# Designing an antibody against a Saccharomyces glutaredoxin-like protein

The target is a glutaredoxin-like protein from Saccharomyces: MSRIIFRSIHTSRILLHDARIKLTFFSKPNCGLCDQAKEVVDDVFERKEFHDKGILLEIVNINDRRNAKWWKEYCFDIPVLHIEKVDDPRSCTKILHFLEEEDISNKIRRLQSK

The starting antibody Fv, numbered sequentially along its heavy (H:) and light (L:) chains: VH: QVQLQESGPGLVKPSETLSLTCTVSGGFDPDKVLKWGWIRQPPGKGLEWIGSIYTDGSTNYNPSLKSRVTISVDTSKNQFSLKMNSMTAADTAVYYCARIREYDVDTTTPRTDDYFAYWGQGTLVTVSS VL: QSALTQPPSVSGAPGQRVAISCTGSSAEIGADNFVHWYQQLPRTAPKLLIYGNNFRASGVPDRFSGSQSGTSASLVITGLQPEDEADYFCQSYVTSSGTAVFGTGTKVTVL

Here is the predicted structure of the unmutated complex.
Amino acid sequence: MSRIIFRSIHTSRILLHDARIKLTFFSKPNCGLCDQAKEVVDDVFERKEFHDKGILLEIVNINDRRNAKWWKEYCFDIPVLHIEKVDDPRSCTKILHFLEEEDISNKIRRLQSK
Amino acid sequence: QVQLQESGPGLVKPSETLSLTCTVSGGFDPDKVLKWGWIRQPPGKGLEWIGSIYTDGSTNYNPSLKSRVTISVDTSKNQFSLKMNSMTAADTAVYYCARIREYDVDTTTPRTDDYFAYWGQGTLVTVSS
Amino acid sequence: QSALTQPPSVSGAPGQRVAISCTGSSAEIGADNFVHWYQQLPRTAPKLLIYGNNFRASGVPDRFSGSQSGTSASLVITGLQPEDEADYFCQSYVTSSGTAVFGTGTKVTVL
């Protein structure tokens, strides 16, 4: 299954029940574009503006046999990033292949304002 | 691309205080919370973590060195620093500064897991009378 | 906090597979810890190779891979190249004490 990663900075409090926005990063081992994209996602999570805003990161390895549906959907599109409100799956936006820090940040801000 | 440069004396007398500075090229990003570290390597030997600091000044130290180590940050100078008092011959090493990234553990309790993403070139410090 | 245990050396011919083990106590390597790996070429600073058990750092060739099981981790180099001759260090982070712990180091020799 996937691993859930919270924004990891030295805060006195992490509020799991208050998570509002979820980023899901779909990747696989031995994928150079995935490695580059993960660096960009990490850079987004270091931004102060997203500190303590209830933003989750989930990492999904599509080669894991438990993730067969994601392999079928994304095996030719990896890396893929979903950005969505936790309680509103219809809010999901997707970025394929090439991730940019400012683009991801803008998509998060857009969801925060709705 | 983060670039880090260590500076300080190459020679320190026994019992004196080592003072090293790491300059971060491009400066500290005011929009981010970043973490930095010091690591040392005695000649021909392995790596030893000394301590870490966030840009806001919060620190954590290797328990075996904690009594004689101070790490500080000066955001106006784009620098963080290491002071180590009571130097001995055993402290002769190459000293590295590094940028730390945190990898959060997938659990119900908040935890961090540090790794050293970018390293300076290192500076040799020799302790000799 | 002692160092993580690694073999002092491993060797292989070009094109072969080598594996480097990294072993610690359950507090150092376990279900809630990740293992990271660094390559140190002669007379250079260490460079991040693998983080979070199995994610390659940017620019690291596909022939490097990592895994973790129980209190052990492994770095595998397939298709060994002459430029892979270096020292390799594992590193873990003990979350309860907030301390980074390095392995003893392994010299990889390409025959």

All structures and binding effects here come from computation, not measurement.

## Candidate 1

True or false: H:Val33→Gly + L:Phe34→Tyr strengthens predicted binding. False; modelled binding gets much weaker, and the starting design remains the current lead.

In CDR-H1, H:Val33 forms a backbone hydrogen bond with the target's Glu46 and rests against its Lys48. L:Phe34, in CDR-L1, has no lasting target contact. The mutant cannot be placed reliably on the target, so its contacts are unknown. Glycine may remove packing and loosen the loop, but the tyrosine could also contribute.

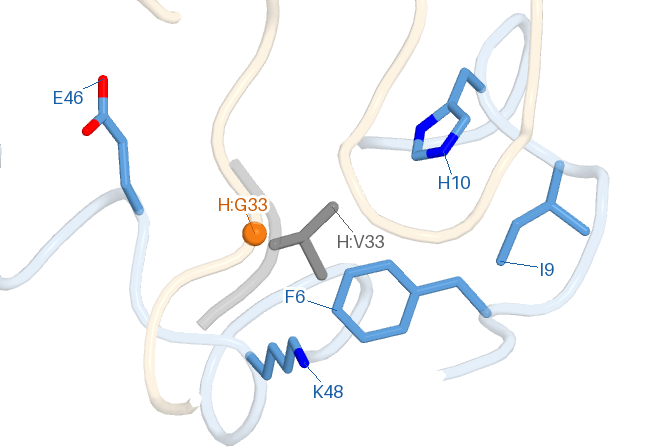
H:Val33→Gly near target His10, Glu46 and Lys48, with the old side chain gray, the new residue orange and the target blue. Here and below, any dashes link polar atoms that lie close in one sampled model; some don't hold up in repeat predictions, and the text doesn't count them.

## Candidate 2

Is H:Val33→Ile + H:Asp104→Arg expected to increase affinity? Yes, an increase is expected, and this pair becomes the current lead.

H:Ile33 keeps the backbone bond to Glu46 and the Lys48 contact, and its extra carbon reaches the target's His51. In CDR-H3, H:Asp104 only grazes target Phe6 and Ser8. As the binder repositions, H:Arg104 lies against Phe45 and hydrogen-bonds to the backbone of Ile55. Both longer side chains add packing, so either could account for the gain.

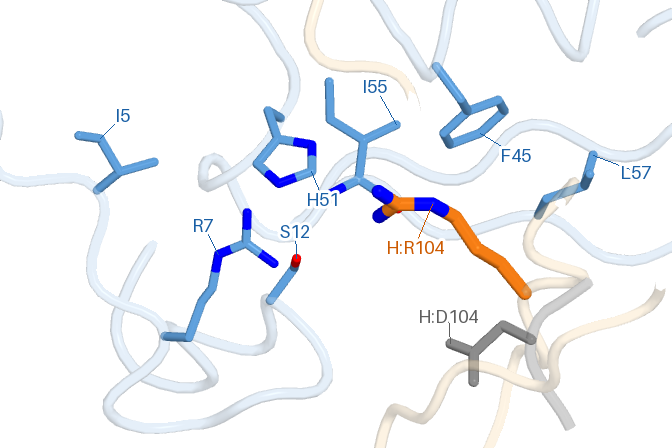
H:Asp104→Arg with target Phe45, His51, Ile55 and Leu57.

## Candidate 3

Does H:Thr112→Ala make predicted binding tighter, looser or the same? About the same, so the current lead stands.

H:Thr112, in CDR-H3, merely brushes the target's Thr11. Alanine gives up that contact and the binding pose moves, but such a marginal interaction apparently contributes little.

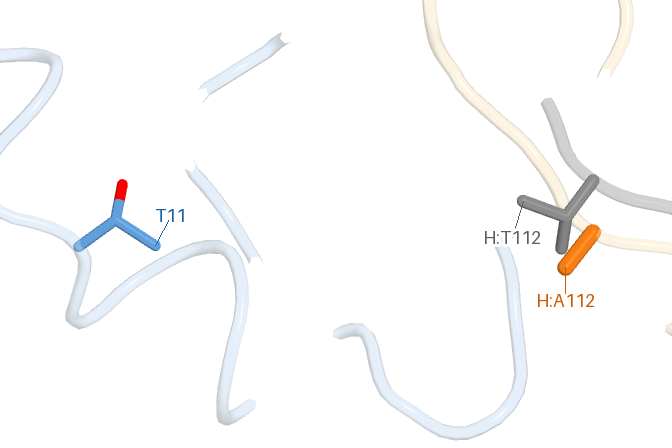
H:Thr112→Ala with target Thr11.

## Candidate 4

True or false: H:Asp106→Val improves modelled binding. False; the prediction is essentially unchanged, and the mutation is not kept.

H:Asp106, in CDR-H3, sits against Glu58 on a target strand, putting negative charges close together. Valine removes that repulsion and forms a backbone hydrogen bond with Leu57. Both changes look favorable, and the contacts do not explain why no gain follows.

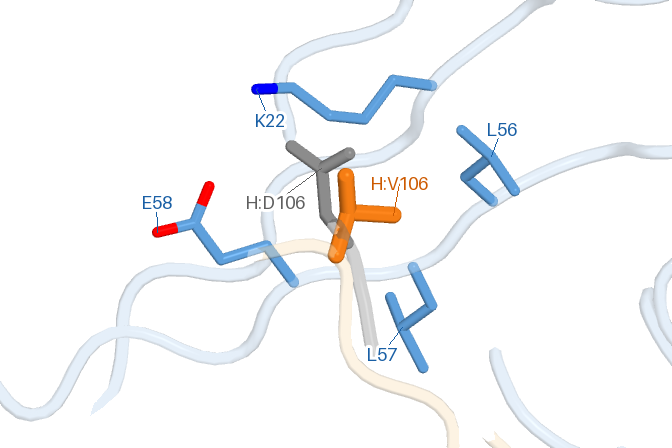
H:Asp106→Val with target Leu56, Leu57 and Glu58.

## Candidate 5

Should H:Tyr103→His + L:Ser58→Gly raise the predicted affinity? Yes, it rises, and both mutations join the current lead.

In CDR-H3, H:Tyr103 leans on the target's Ile59, whereas the smaller histidine hydrogen-bonds to Lys38 on a target helix. An uncharged histidine can accept a hydrogen bond from lysine, which may suit this spot. In CDR-L2, L:Ser58 contacts Asp35, while glycine only skims Glu39. The new bond is a plausible source of the gain, but neither mutation is tested alone.

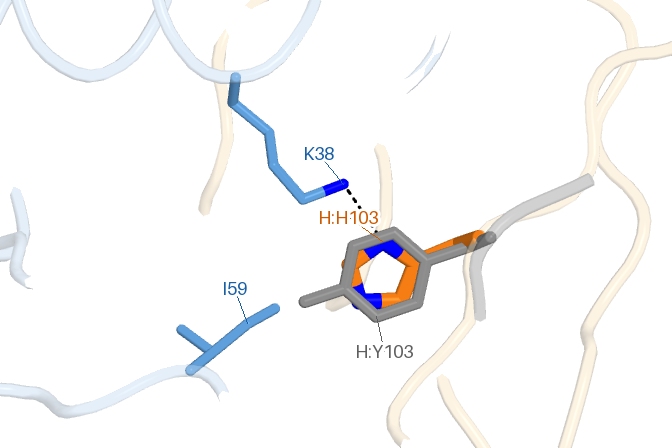
H:Tyr103→His with target Lys38 and Ile59, the old binder overlaid on the new pose.

## Candidate 6

What is the verdict on H:Pro110→Leu + L:Tyr51→Trp: tighter, looser or the same? Looser, by prediction, so neither is kept.

Neither proline nor leucine at H:110, in CDR-H3, holds a steady target contact here. The framework residue L:Tyr51 packs against target Lys38, and tryptophan extends that packing to Ile59. The binder shifts, gaining contacts that include a salt bridge from H:Arg101 to Asp42. However, it loses a backbone bond to Leu57 that H:Asp106 makes in the current lead. The larger ring or the loss of proline's rigidity may pull CDR-H3 off the target strand.

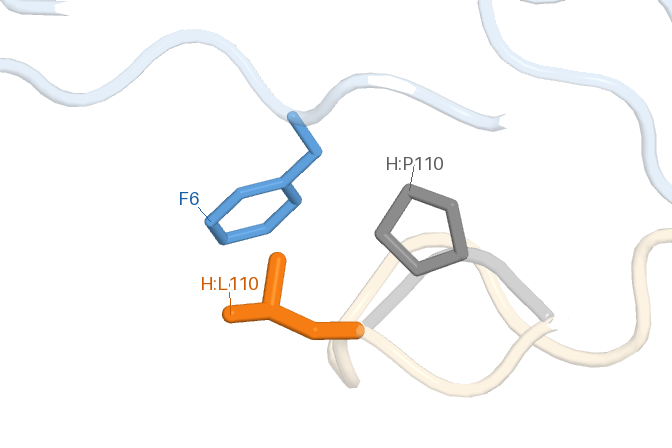
H:Pro110→Leu with target Phe6.

## Candidate 7

True or false: H:Asp31→Glu tightens predicted binding. False; it stays about level, and the current lead is unchanged.

Although the pose moves, either residue at this CDR-H1 position forms the same backbone hydrogen bond with the target's Lys48. Lengthening the side chain probably matters little when the main chain makes the contact.

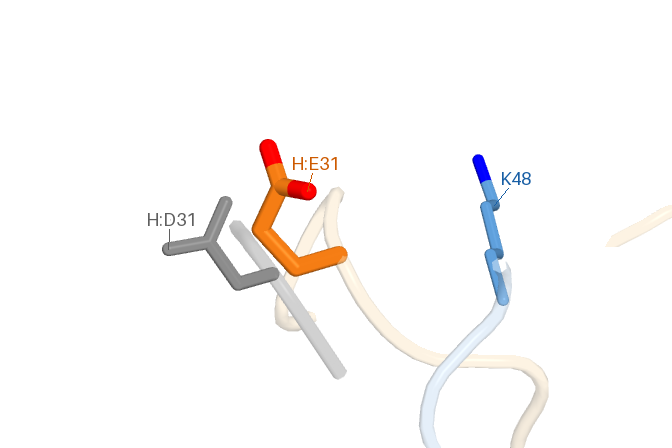
H:Asp31→Glu with target Lys48.

## Candidate 8

Is H:Arg104→Asp + L:Gly58→Ser expected to increase affinity? No; a decrease is expected, and the current lead stays.

Both mutations restore starting residues. H:Arg104 loses its packing on target Phe45 and its bond to the Ile55 backbone, and in the shifted pose the short aspartate rests on Leu57 instead. L:58 only grazes Glu39 as either glycine or serine. That points to arginine's long reach as the likelier loss, without proving it.

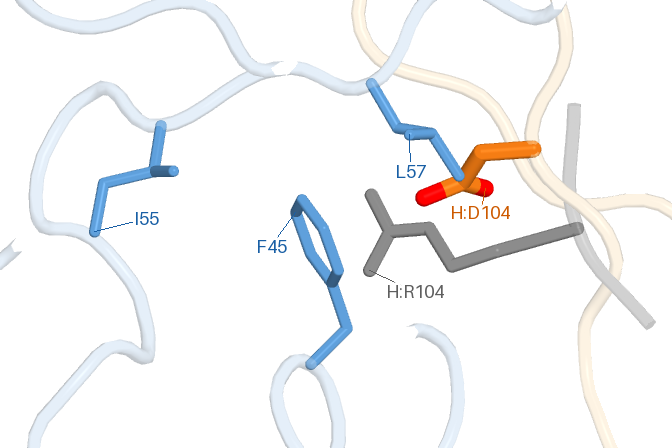
H:Arg104→Asp with target Phe45, Ile55 and Leu57.

## Candidate 9

Tighter, looser or the same: what is predicted for H:Lys32→Gln + L:Arg56→Tyr? Much looser, so both are dropped.

H:Lys32, in CDR-H1, lies along target Glu46 and Arg47 and forms a salt bridge with Glu101. Glutamine still touches Glu46 and bonds to the backbone of Asp43, but cannot keep the bridge. L:Arg56, in CDR-L2, hydrogen-bonds to Asn30 and holds Asp35 through both a salt bridge and a backbone bond. Tyrosine merely rests on Pro29.

The binder shifts, and H:Asp106 loses its backbone bond to Leu57. New salt bridges from H:Arg99 to Asp43 and H:Arg101 to Asp42 do not compensate. Removing positive charges from this acidic surface is the likely cost, though each mutation's share is unknown.

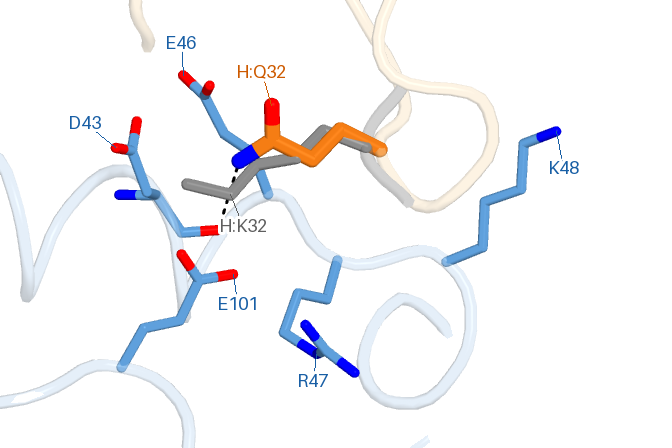
H:Lys32→Gln with target Asp43, Glu46, Arg47 and Glu101, the old binder overlaid on the new pose.

## Candidate 10

True or false: H:Asp106→Leu strengthens modelled binding. True, the prediction improves, and leucine enters the current lead.

Before the mutation, H:Asp106 touches target Leu56 and hydrogen-bonds to the Leu57 backbone. Leucine keeps only the main-chain bond, while neighboring H:Val105 now packs against Ile59. A nonpolar residue may help seat the loop along this largely hydrophobic strand. Removing the charge is probably not the whole story, since valine brings no gain in candidate 4. Leucine's shape or the intervening mutations could explain the difference.

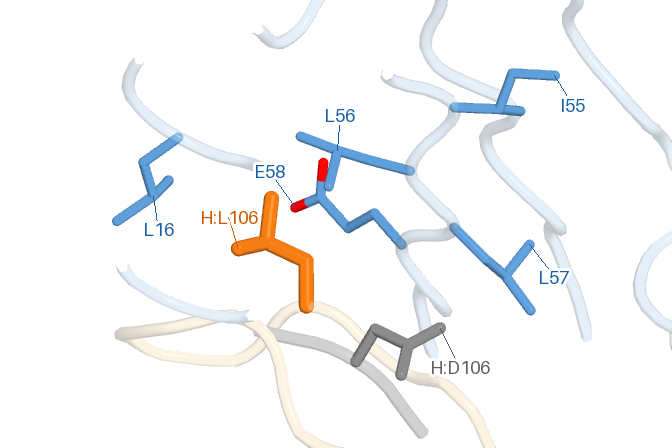
H:Asp106→Leu with target Ile55, Leu56, Leu57 and Glu58.

## Candidate 11

Would H:His103→Tyr + H:Arg104→Tyr be expected to raise affinity? No; a large drop is expected, and the current lead holds.

H:His103 gives up its bond to target Lys38, and H:Arg104 its packing on Phe45. The tyrosines end up near the target's N-terminus, with H:Tyr103 brushing Ile5 and H:Tyr104 against Arg7. H:Val105 leaves Ile59, H:Leu106 leaves Leu57 and L:Tyr51 leaves Lys38, despite new contacts with Glu39 and Asp42 elsewhere. The adjacent bulky rings seem not to fit the arrangement that holds CDR-H3 on the strand.

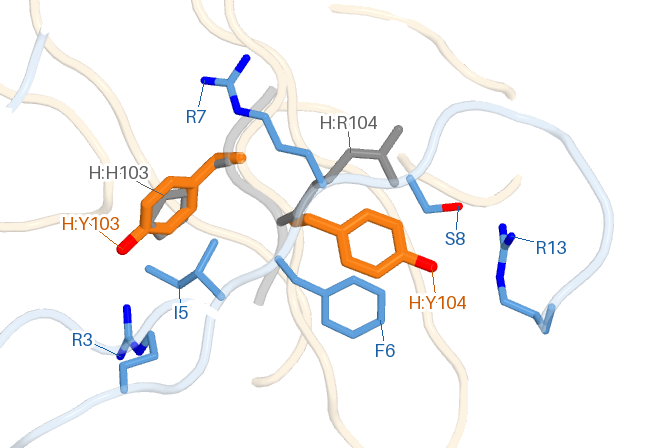
H:His103→Tyr + H:Arg104→Tyr with target Ile5, Phe6 and Arg7, the old binder overlaid on the new pose.

## Candidate 12

With H:Leu106 in place, does H:Asp31→Glu give tighter, looser or the same predicted binding? About the same, so aspartate stays.

The backbone bond to target Lys48 again survives, and H:Leu106 picks up a contact with Glu58 to no clear benefit. Either acidic side chain appears to serve at H:31.

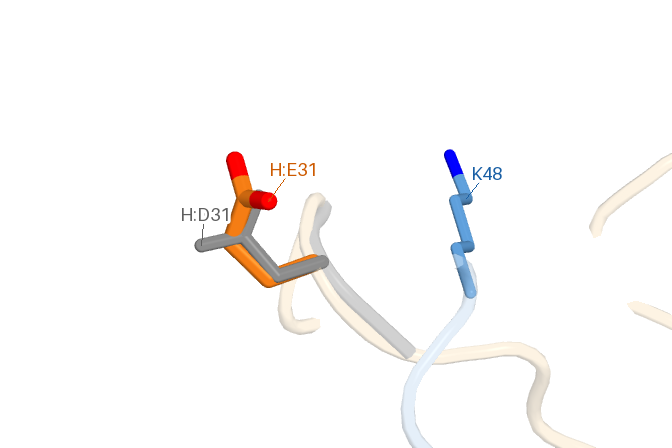
H:Asp31→Glu with target Lys48.

## Candidate 13

True or false: H:Val105→Ile + L:Phe55→Glu improves predicted binding. False; modelled binding weakens, and neither mutation is carried forward.

H:Val105 packs against target Ile59, while isoleucine only skims Leu56 and Leu57. L:Phe55, in CDR-L2, nestles among Phe25, Lys38 and Ile59, but glutamate retains just Ile59. As the pose shifts, H:His103 loses Lys38, and L:Tyr51 loses both Lys38 and a hydrogen bond to Asp42, which H:Arg101 now engages. A carboxylate is probably a poor match for this mostly nonpolar patch, though the isoleucine may share responsibility.

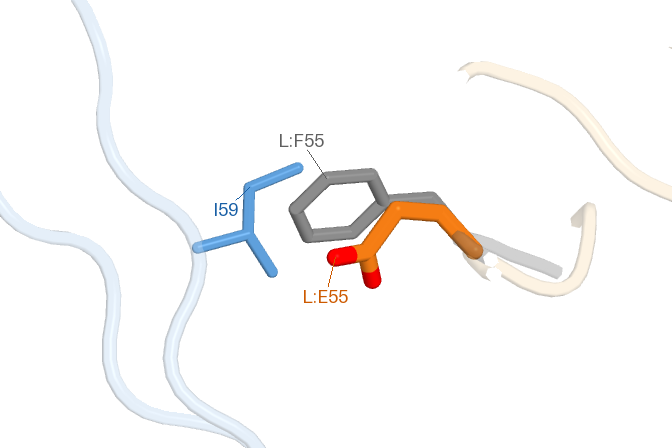
L:Phe55→Glu with target Ile59, the old binder overlaid on the new pose.

## Candidate 14

Is H:Arg104→Val + L:Phe55→Tyr expected to increase affinity? No; a large decrease is expected, so the current lead stands.

Valine at H:104 loses the target's Phe45 and scarcely reaches Leu57. Tyrosine at L:55 keeps Ile59 but loses Phe25 and Lys38. The binder moves, gaining contacts with Asn30, Glu39 and Asp42, while H:His103, H:Val105 and H:Leu106 all lose their partners. Valine may be too short, or the added hydroxyl poorly accommodated; this pair cannot separate the two.

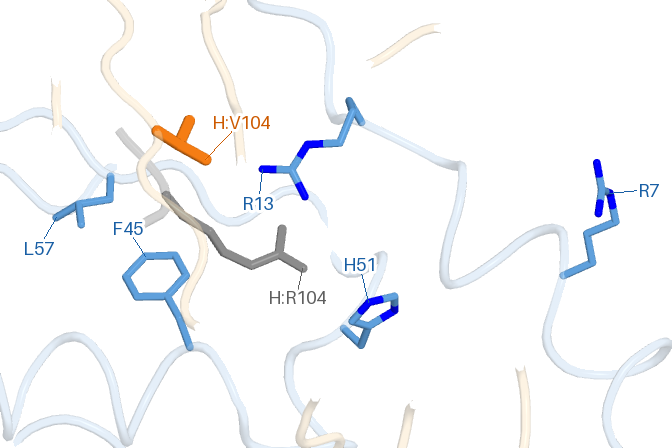
H:Arg104→Val with target Phe45, His51 and Leu57.

## What this target wants from a binder

The best design overall is candidate 10, carrying H:Val33→Ile + H:Tyr103→His + H:Asp104→Arg + H:Asp106→Leu + L:Ser58→Gly. It has a confidently modelled interface and is predicted to bind far better than the start.

Its sequence: VH: QVQLQESGPGLVKPSETLSLTCTVSGGFDPDKILKWGWIRQPPGKGLEWIGSIYTDGSTNYNPSLKSRVTISVDTSKNQFSLKMNSMTAADTAVYYCARIREHRVLTTTPRTDDYFAYWGQGTLVTVSS VL: QSALTQPPSVSGAPGQRVAISCTGSSAEIGADNFVHWYQQLPRTAPKLLIYGNNFRAGGVPDRFSGSQSGTSASLVITGLQPEDEADYFCQSYVTSSGTAVFGTGTKVTVL

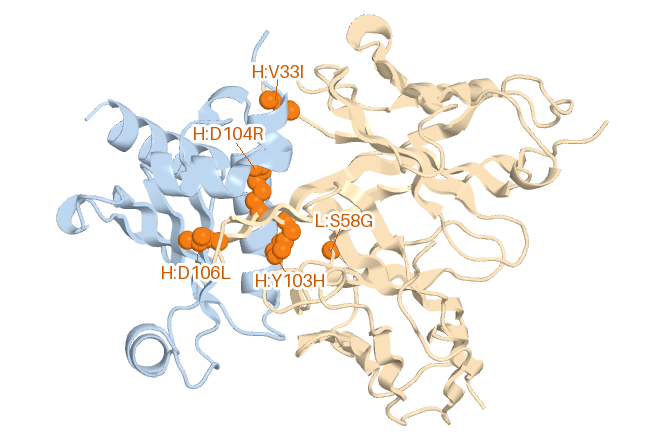
The final complex, with the target pale blue, the binder pale orange and side chains that differ from the start as orange spheres.

The predictions favor positive side chains facing the target's acidic residues. H:Lys32 pairs with Glu101 and L:Arg56 with Asp35. H:Arg99 pairs with Glu46, and H:Arg101 with Glu39, Asp43 and Glu46, although neither of these arginines is tested by mutation.

They also favor close nonpolar packing alongside backbone hydrogen bonds. H:Ile33 fits against Lys48 and His51 while bonding to Glu46, H:Leu106 bonds to Leu57, and H:Val105 and L:Phe55 cover Ile59. The long H:Arg104 reaches Phe45, and the polar rings of H:His103 and L:Tyr51 hydrogen-bond to Lys38 and Asp42, respectively. The conservative changes tried at H:31 and H:112 make little difference.

The predictions argue against neutralizing H:Lys32 and L:Arg56, putting glycine at H:33, replacing H:Arg104 with aspartate, valine or tyrosine, or making L:Phe55 more polar, though all of these warnings come from paired mutations. Above all, they favor keeping CDR-H3 on the target strand at Leu57 and Ile59, since candidates that lose that hold fare worse even when they gain contacts elsewhere.